# Nanobody variants against the N-terminal helix and strand of an ADP-ribose pyrophosphatase

A glutamine in a short helical stretch marked this site on the ADP-ribose pyrophosphatase from Aerococcaceae. In the starting nanobody (VHH), framework and CDR2 side chains gathered around it, while CDR3 ran along a nearby target strand. All structures and binding effects described here were predicted by models, and none is an experimental finding.

Target sequence: MKTNPAYIKFLQDPRLRSQRTIYDGKIFQVHANQIEIEPGVEVQRDLIHHLPAVAILATTAENQVILVKQYRPATAGKLLEIPAGLLDIVNGQLEEPLQAAKRELEEETNYRSEDWQTLGSFWVSPGFTDEVIHLFWAKQAYLVDSELEQDDYENVTTSLSTQEAVSSWLRQQEAVDLKTRYALEIWLKQGEDHETL

Starting nanobody: EVQLVESGGGLVQPGGSLRLSCTTSTSLFNINLMGWYRQAPGKQRELVASISRDGATDYADSMKGRFTISRDNARNTVFLEMNNLTTEDTAVYYCNAFYRLSKTEIIIYWGQGTQVTVSS

Predicted starting complex, target first:
């Protein structure tokens, strides 16, 4: 992973006294950091630097949400999720989140939208990783007819679901991907409540 | 072992400018990241700006484009240009350096600091 140390926020902590790279992978690094938590008291914290990501609540004019099903090795199975992906590094700089969201939606689903709204940025697991997810709502998403499907070799399937189907599905799950549940709850409340925050 | 010497602090009026310098006792090639931090009385030390060996920079949001970090490899020096200073910028300014001890291990050295005072 070629992340510049200037972009790693926890390296900027003035409490940091030393750092050791334990693992340097494609999408994350593992650091063993010595942090002074009180004067004269240092502790080791194992931290993961992870590239930031985008996730997209994409809804069509027919009020259906676009979901993807993909293999998630950490769960030993497939999860149903909103489309998501990592920001690219282009010319040594991180891609802008909205640009990444548009790219990821089209690449994974063949959908586009001209109406985008941010839903905020979120720390995923700040106890050990600096990963941030930028969440967007792509409204009035529409299917594009393009040559993109010629390079699809991933085990990712795209589906459309109604609010009724999603609500029923959520009630049956013991564990759901966090960003997906959050986005779907926002979408479901638009038809019931006056407030969603 | 690695020594960092800050200079360029002093008294300046609001709206003024200062240039801070941090000179290292070792080649900047051996340093992966250098940063400027500041600590006001009664406050915790906070990041101002950082610059990597290959020139990538990061700035704290509160600096709002008023500050610029840069480096001179030939003189083993990192600079902080500070413009449009306000009384809230009054602090001791420290530099640090991420010295590469090995391929996988970094030791962080700090300077002793330089006082910046913004007052009319």
């Amino acid at each position: 992973m070629k992340t510049n140390p200037a972009y790693i926020k926890f390296l900027q902590d003035p409490r940091l006294r030393s750092q050791r790279t334990i693992y340097d992978g494609k999408i994350f690094q593992v650091h063993a950091n010595q942090i002074e938590i009180e004067p004269g008291v240092e502790v080791q914290r194992d931290l993961i630097h992870h590239l930031p990501a985008v996730a997209i609540l994409a809804t069509t004019a027919e009020n259906q949400v676009i979901l993807v099903k993909q293999y998630r090795p950490a769960t030993a199975g497939k999860l149903l999720e909103i489309p998501a992906g990592l920001l690219d590094i282009v010319n040594g700089q991180l891609e802008e989140p909205l640009q990444a969201a548009k790219r990821e939606l089209e690449e994974e689903t063949n959908y586009r939208s001209e109406d985008w709204q941010t839903l905020g940025s979120f720390w995923v697991s700040p106890g050990f990783t600096d990963e941030v997810i930028h969440l967007f709502w792509a409204k009035q998403a529409y299917l594009v007819d393009s040559e993109l499907e010629q390079d699809d070799y991933e085990n990712v399937t795209t589906s459309l679901s109604t609010q009724e189907a999603v609500s029923s599905w959520l009630r049956q799950q013991e564990a759901v991907d966090l960003k997906t549940r959050y986005a779907l709850e926002i979408w479901l409340k638009q038809g019931e409540d006056h407030e969603t925050l | 072992e690695v020594q960092l010497v800050e200079s360029g602090g002093g008294l300046v009026q609001p709206g003024g400018s200062l240039r801070l310098s941090c000179t290292t006792s070792t080649s900047l090639f051996n340093i992966n990241l250098m940063g400027w931090y500041r600590q006001a009385p009664g406050k915790q030390r906070e990041l101002v700006a950082s610059i990597s060996r290959d020139g990538a920079t990061d700035y704290a949001d509160s600096m709002k484009g008023r500050f610029t970090i840069s480096r001179d490899n030939a003189r083993n020096t990192v600079f902080l240009e500070m413009n449009n200073l306000t009384t809230e910028d009054t602090a001791v300014y420290y530099c640090n350096a991420f010295y590469r001890l090995s391929k996988t291990e970094i030791i962080i050295y700090w300077g002793q600091g330089t006082q910046v005072t913004v007052s009319s």

Numbering is sequential along each chain, with no antibody scheme applied. The glutamine was target Q12, and the strand ran from target R17 to T21. Every swap was made in the binder, on the best design so far, called the baseline.

## 1. S50E, E105F and I108F

In CDR2, S50 hydrogen-bonded to target Q12. In CDR3, E105 grazed target Q19, while I108 lay against target L16, R17 and S18 and paired its backbone with R17. With the three swaps introduced, predicted affinity fell.

No reliable pose emerged. Larger side chains may have crowded both the helix and the strand, but no single swap could be blamed.

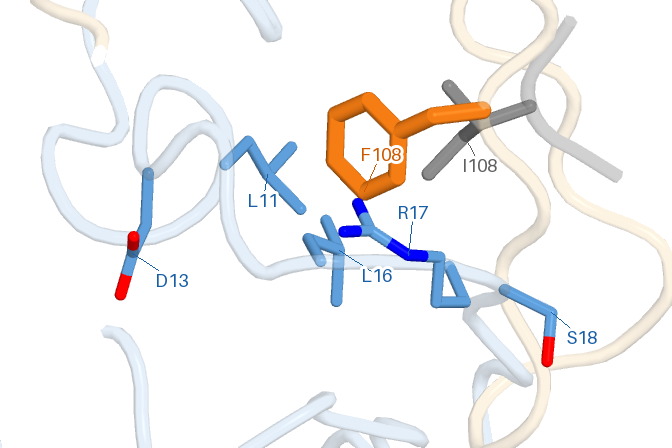
I108F laid onto the earlier pose near target L11, D13, L16, R17 and S18, with the old side chain gray, the new one orange and target residues blue. Throughout, dashed lines are the polar contacts of just the one model drawn; the text counts only contacts that most of the models share.

## 2. T104Y

T104, in CDR3, made a backbone hydrogen bond with target T21. Placed in the baseline, T104Y shifted predicted binding unfavorably.

The variant could not be positioned with confidence. Threonine's branched side chain favors an extended backbone, so tyrosine may have disturbed the strand pairing or simply been too bulky.

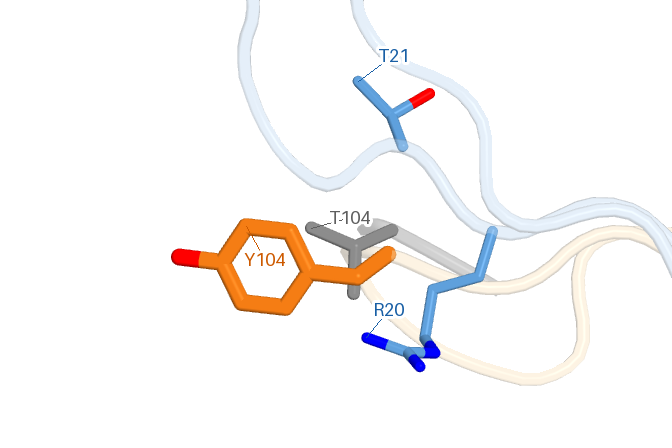
T104Y beside target R20 and T21.

## 3. I107Q and I108E

In CDR3, I107 only brushed target R17 and S18, whereas I108 rested on L16, R17 and S18. The modelled consequence of I107Q with I108E was weakened binding.

The binding mode became uncertain. Putting a carboxylate where isoleucine had covered the greasy target L16 was a plausible cost, although the swaps were not separated.

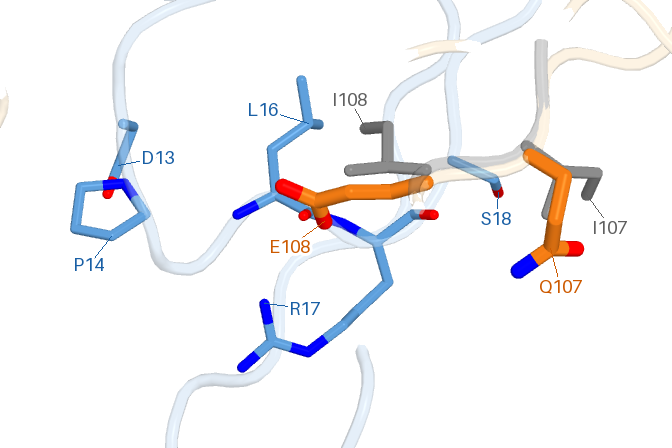
I107Q and I108E laid onto the earlier pose near target D13, P14, L16, R17 and S18.

## 4. F98G and I106L

F98, early in CDR3, covered target L11 and L16. Further along, I106 packed against target Q19 and shared a backbone hydrogen bond with it. The F98G/I106L variant was expected to bind more weakly than the baseline.

No dependable complex was obtained. Glycine removed the ring that covered the leucines and probably loosened the loop, while leucine at 106 gave up the β-branching that suits a strand. Either could have mattered.

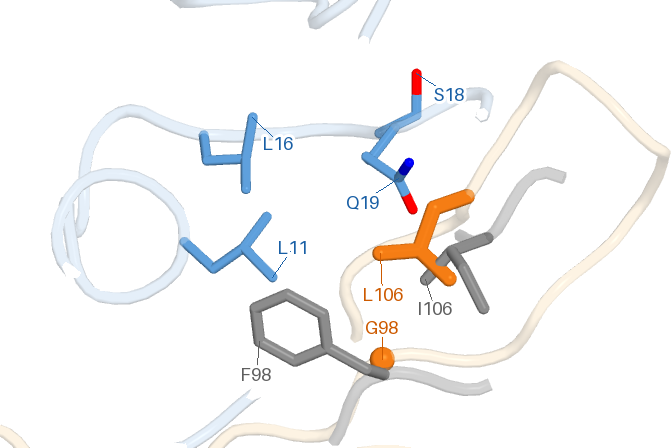
F98G and I106L laid onto the earlier pose near target L11, L16, S18 and Q19.

## 5. F98H

This swap exchanged the CDR3 phenyl ring on target L11 and L16 for an imidazole. Computed affinity following F98H decreased relative to the baseline.

The pose was too uncertain to yield contacts. Histidine is smaller and more polar, and may have offered too little nonpolar surface in this particular background.

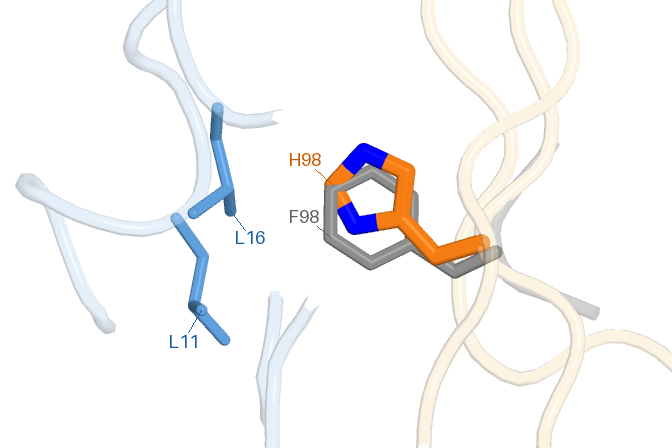
F98H laid onto the earlier pose beside target L11 and L16.

## 6. D54S, T57N and E105D

All three old residues were peripheral: D54 in CDR2 skimmed target N4, its neighbor T57 skimmed A6 and Y7, and E105 in CDR3 just reached Q19. By prediction, the swaps made the binder inferior to the baseline.

No convincing placement was found, and such faint original contacts did not explain why.

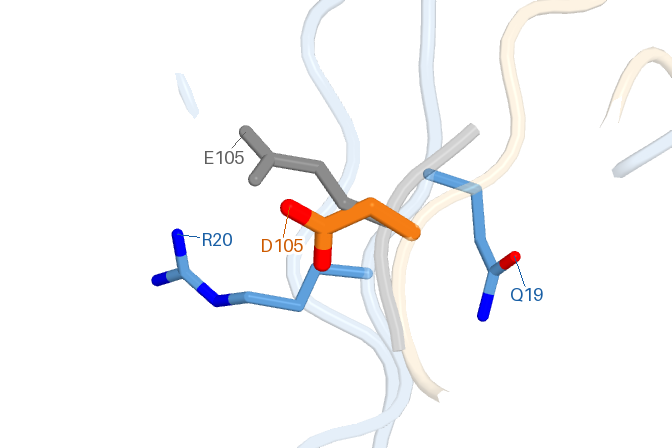
E105D beside target Q19 and R20.

## 7. L33F and S50D

L33, in CDR1, sat on target P5 and A6, and S50 in CDR2 bonded to target Q12. With L33F and S50D introduced, modelled affinity dropped.

The complex was left poorly defined. Phenylalanine may have been too large against the start of the helix, or aspartate too costly to strip of water beside the neutral glutamine.

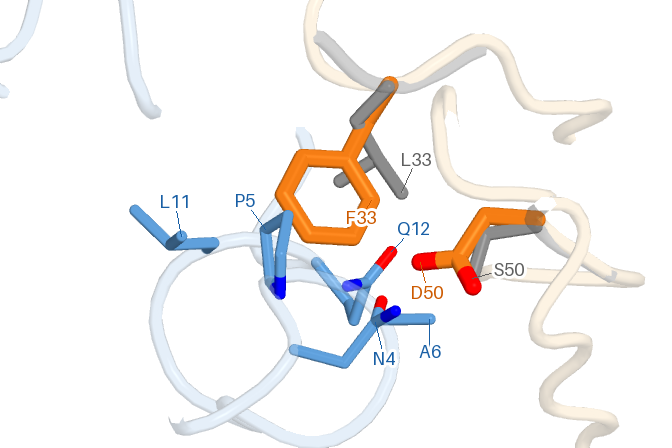
L33F and S50D laid onto the earlier pose near target N4, P5, A6, L11 and Q12.

## 8. D54N and D58E

These CDR2 aspartates made only glancing contact, D54 with target N4 and D58 with target A6 and Q12. Placed in the baseline, D54N and D58E moved computed binding in the unfavorable direction.

Again there was no trustworthy pose. Position 58 kept its charge on a longer side chain, but the contacts offered no clear cause.

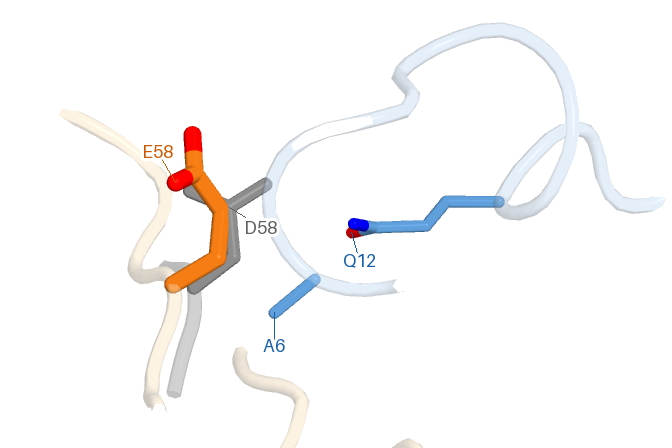
D58E beside target A6 and Q12.

## 9. S50P

This swap removed the CDR2 hydroxyl that hydrogen-bonded to target Q12. The predicted consequence of S50P was strengthened binding, and the variant became the baseline.

P50 packed against target A6 and Q12. Elsewhere, framework Q44 lost its hydrogen bond to target R15, and binder A56 eased away from target N4 and Y7. A compact, uncharged ring apparently suited this space, and its packing may have offset those losses.

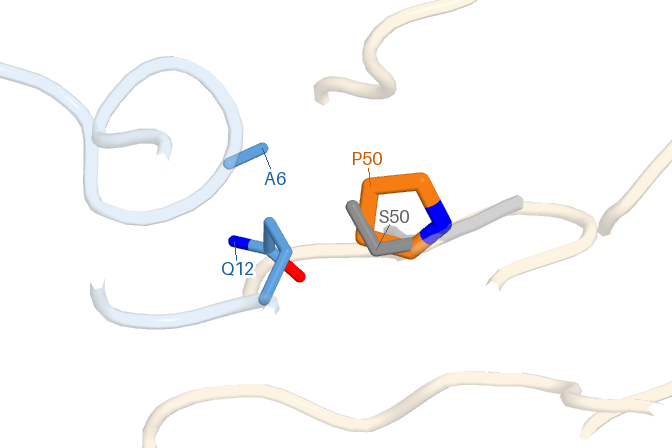
S50P beside target A6 and Q12.

## 10. S52D

S52, in CDR2, hydrogen-bonded to target N4, just ahead of the helix. The S52D variant was expected to bind less tightly than the baseline.

The pose shifted, and D52 found no stable partner. Binder F98 gained packing on target P5, but framework Y37 lost its bond to the target Q12 backbone and its packing on P14, and binder P50 left Q12. A carboxylate seemed to fit here less well than a small neutral hydroxyl.

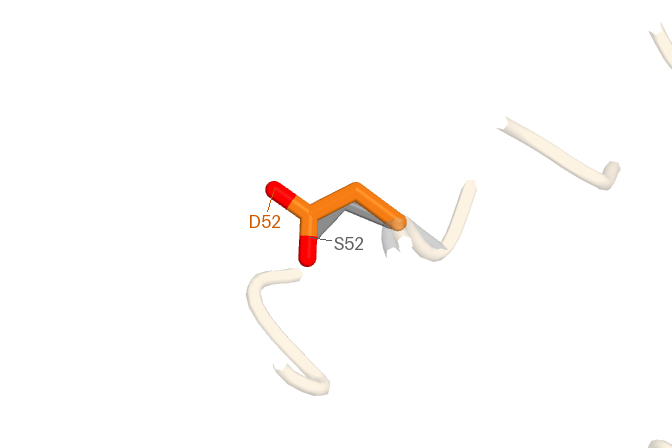
S52D with the old binder laid onto the new pose, where no target residue was close enough to draw.

## 11. D58V and I107Q

In the baseline, D58 of CDR2 lightly touched target A6 and Y7, and I107 of CDR3 lightly touched target R17 and S18. Following D58V and I107Q, predicted affinity increased, and both swaps were carried forward.

V58 packed on target Y7, and Q107 hydrogen-bonded to the backbone of target R17. Valine plausibly made a better neighbor for an aromatic ring than aspartate had, while glutamine's amide could satisfy a backbone group as isoleucine could not. The credit could not be divided, but the result pointed toward I108E as the liability in variant 3.

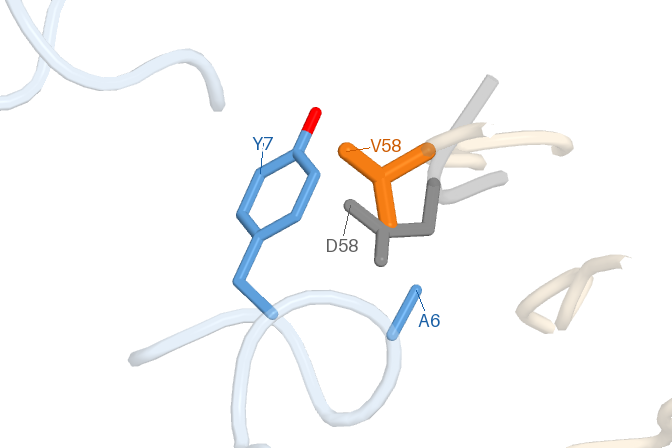
D58V beside target A6 and Y7.

## 12. N32F and I106E

N32, in CDR1, scarcely reached target P5, while I106 in CDR3 held target Q19 through both backbone and side chain. In the models, N32F with I106E made the binder far inferior to the baseline.

No credible pose remained. Glutamate brought charge to a packing position and is a poorer strand former than isoleucine, though the bulky new ring in CDR1 may also have contributed.

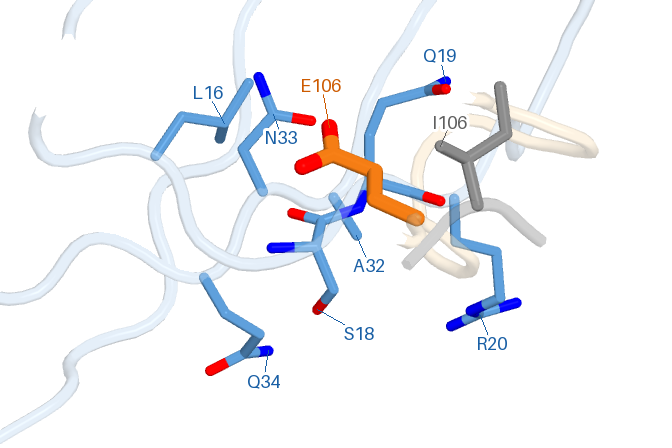
I106E laid onto the earlier pose near target L16, S18, Q19, R20, A32, N33 and Q34.

## 13. S52D

The aspartate swap recurred, now on the baseline carrying V58 and Q107, where S52 still bonded to target N4. With S52D introduced, computed affinity fell.

This time D52 kept the hydrogen bond to target N4. However, binder D54 lost the bond it had formed with that same asparagine, and binder P50 again came off target Q12. Nearby aspartates may have repelled each other and unsettled CDR2, so keeping the local bond was not enough.

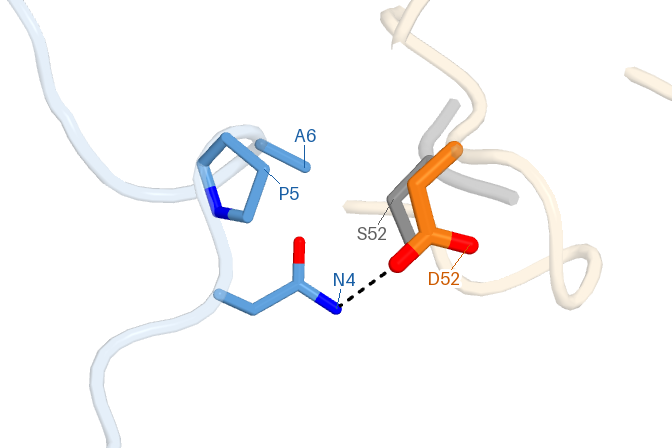
S52D beside target N4, P5 and A6.

## 14. P50S

This reversion removed the CDR2 proline packed against target A6 and Q12. Placed in the baseline, P50S left predicted binding about where it was, and P50 stayed for the time being.

S50 regained its hydrogen bond to target Q12, and binder V58 picked up packing on target A6. Valine may have taken over that part of proline's role, which would explain why proline's earlier advantage had faded.

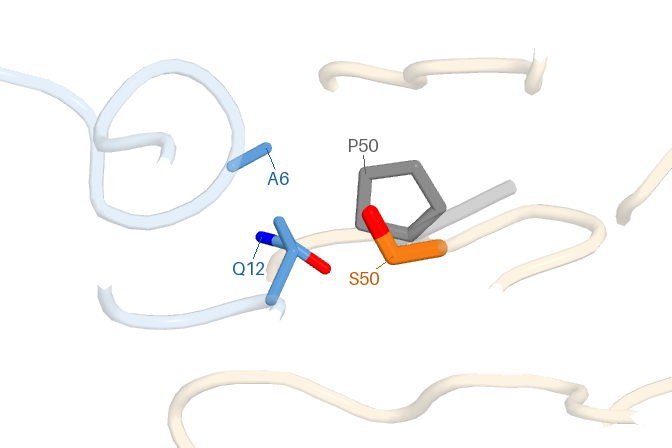
P50S beside target A6 and Q12.

## 15. S52E and A56S

In CDR2, S52 bonded to target N4, and A56 lay at the fringe of target N4, A6 and Y7. The modelled consequence of S52E with A56S was greatly weakened binding.

The variant had no well-supported pose. Another acid at 52 fitted the pattern of both S52D variants, although a share for A56S could not be excluded.

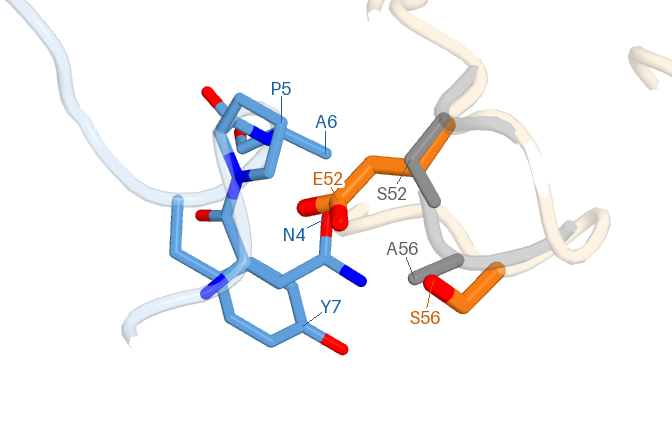
S52E and A56S laid onto the earlier pose near target N4, P5, A6 and Y7.

## 16. P50S, F98H and I106V

P50 in CDR2 rested on target A6 and Q12. In CDR3, F98 covered target L11 and L16, and I106 paired with and packed on target Q19. The triple variant was expected to bind more tightly than the baseline, and it was kept.

S50 bonded to target Q12, H98 packed on L11 but not L16, and V106 preserved both kinds of contact with Q19. Binder A56 gained packing on target Y7 and binder V58 on A6, while binder D54 lost its bond to N4.

Valine retained β-branching, which probably suited the strand. Yet P50S alone had been neutral in the predictions, F98H alone had been unfavorable in the starting design, and I106V was never isolated. The gain therefore belonged to the combination in this background.

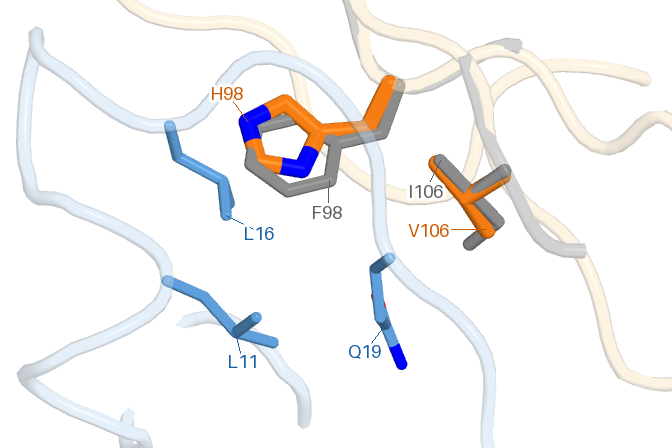
F98H and I106V beside target L11, L16 and Q19.

## What the predictions favored at this site

Variant 16 was the best design overall. It carried D58V, F98H, I106V and I107Q, with serine restored at 50. Its predicted binding was far better than that of the start, although confidence in the interface was only moderate.

Final nanobody: EVQLVESGGGLVQPGGSLRLSCTTSTSLFNINLMGWYRQAPGKQRELVASISRDGATVYADSMKGRFTISRDNARNTVFLEMNNLTTEDTAVYYCNAHYRLSKTEVQIYWGQGTQVTVSS

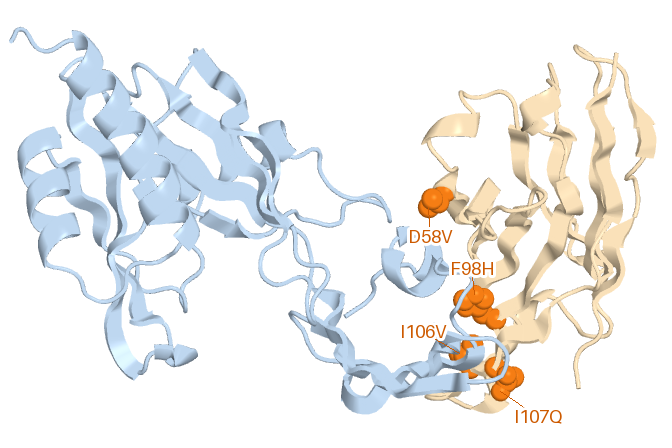
The final complex, with the target pale blue, the binder pale orange and side chains that differ from the start shown as orange spheres.

Around the helix, the predictions favored compact, uncharged binder side chains: serine or proline at 50 facing target Q12, serine at 52 for N4, and valine at 58 on A6 and Y7. Binder L33 covered target P5 and A6. The framework, never varied, supplied Y37 and L47 at target Q12, Y37, R45 and W110 at P14, and Q44 at R15. Position 98 held a ring against target L11 in every retained design, with histidine succeeding only alongside other swaps.

Along the strand, the models favored β-branched residues at binder 104, 106 and 108, whose backbones paired with target T21, Q19 and R17. Between them, binder E105 packed on target R20 and Q107 offered an amide to the R17 backbone.

The clearest things to avoid, by prediction, were an acid at binder 52 and tyrosine at 104, each tested alone. Acids at 50, 106 or 108, phenylalanine at 32, 33, 105 or 108, and glycine at 98 appeared only in unfavorable combinations, so the evidence against each was weaker.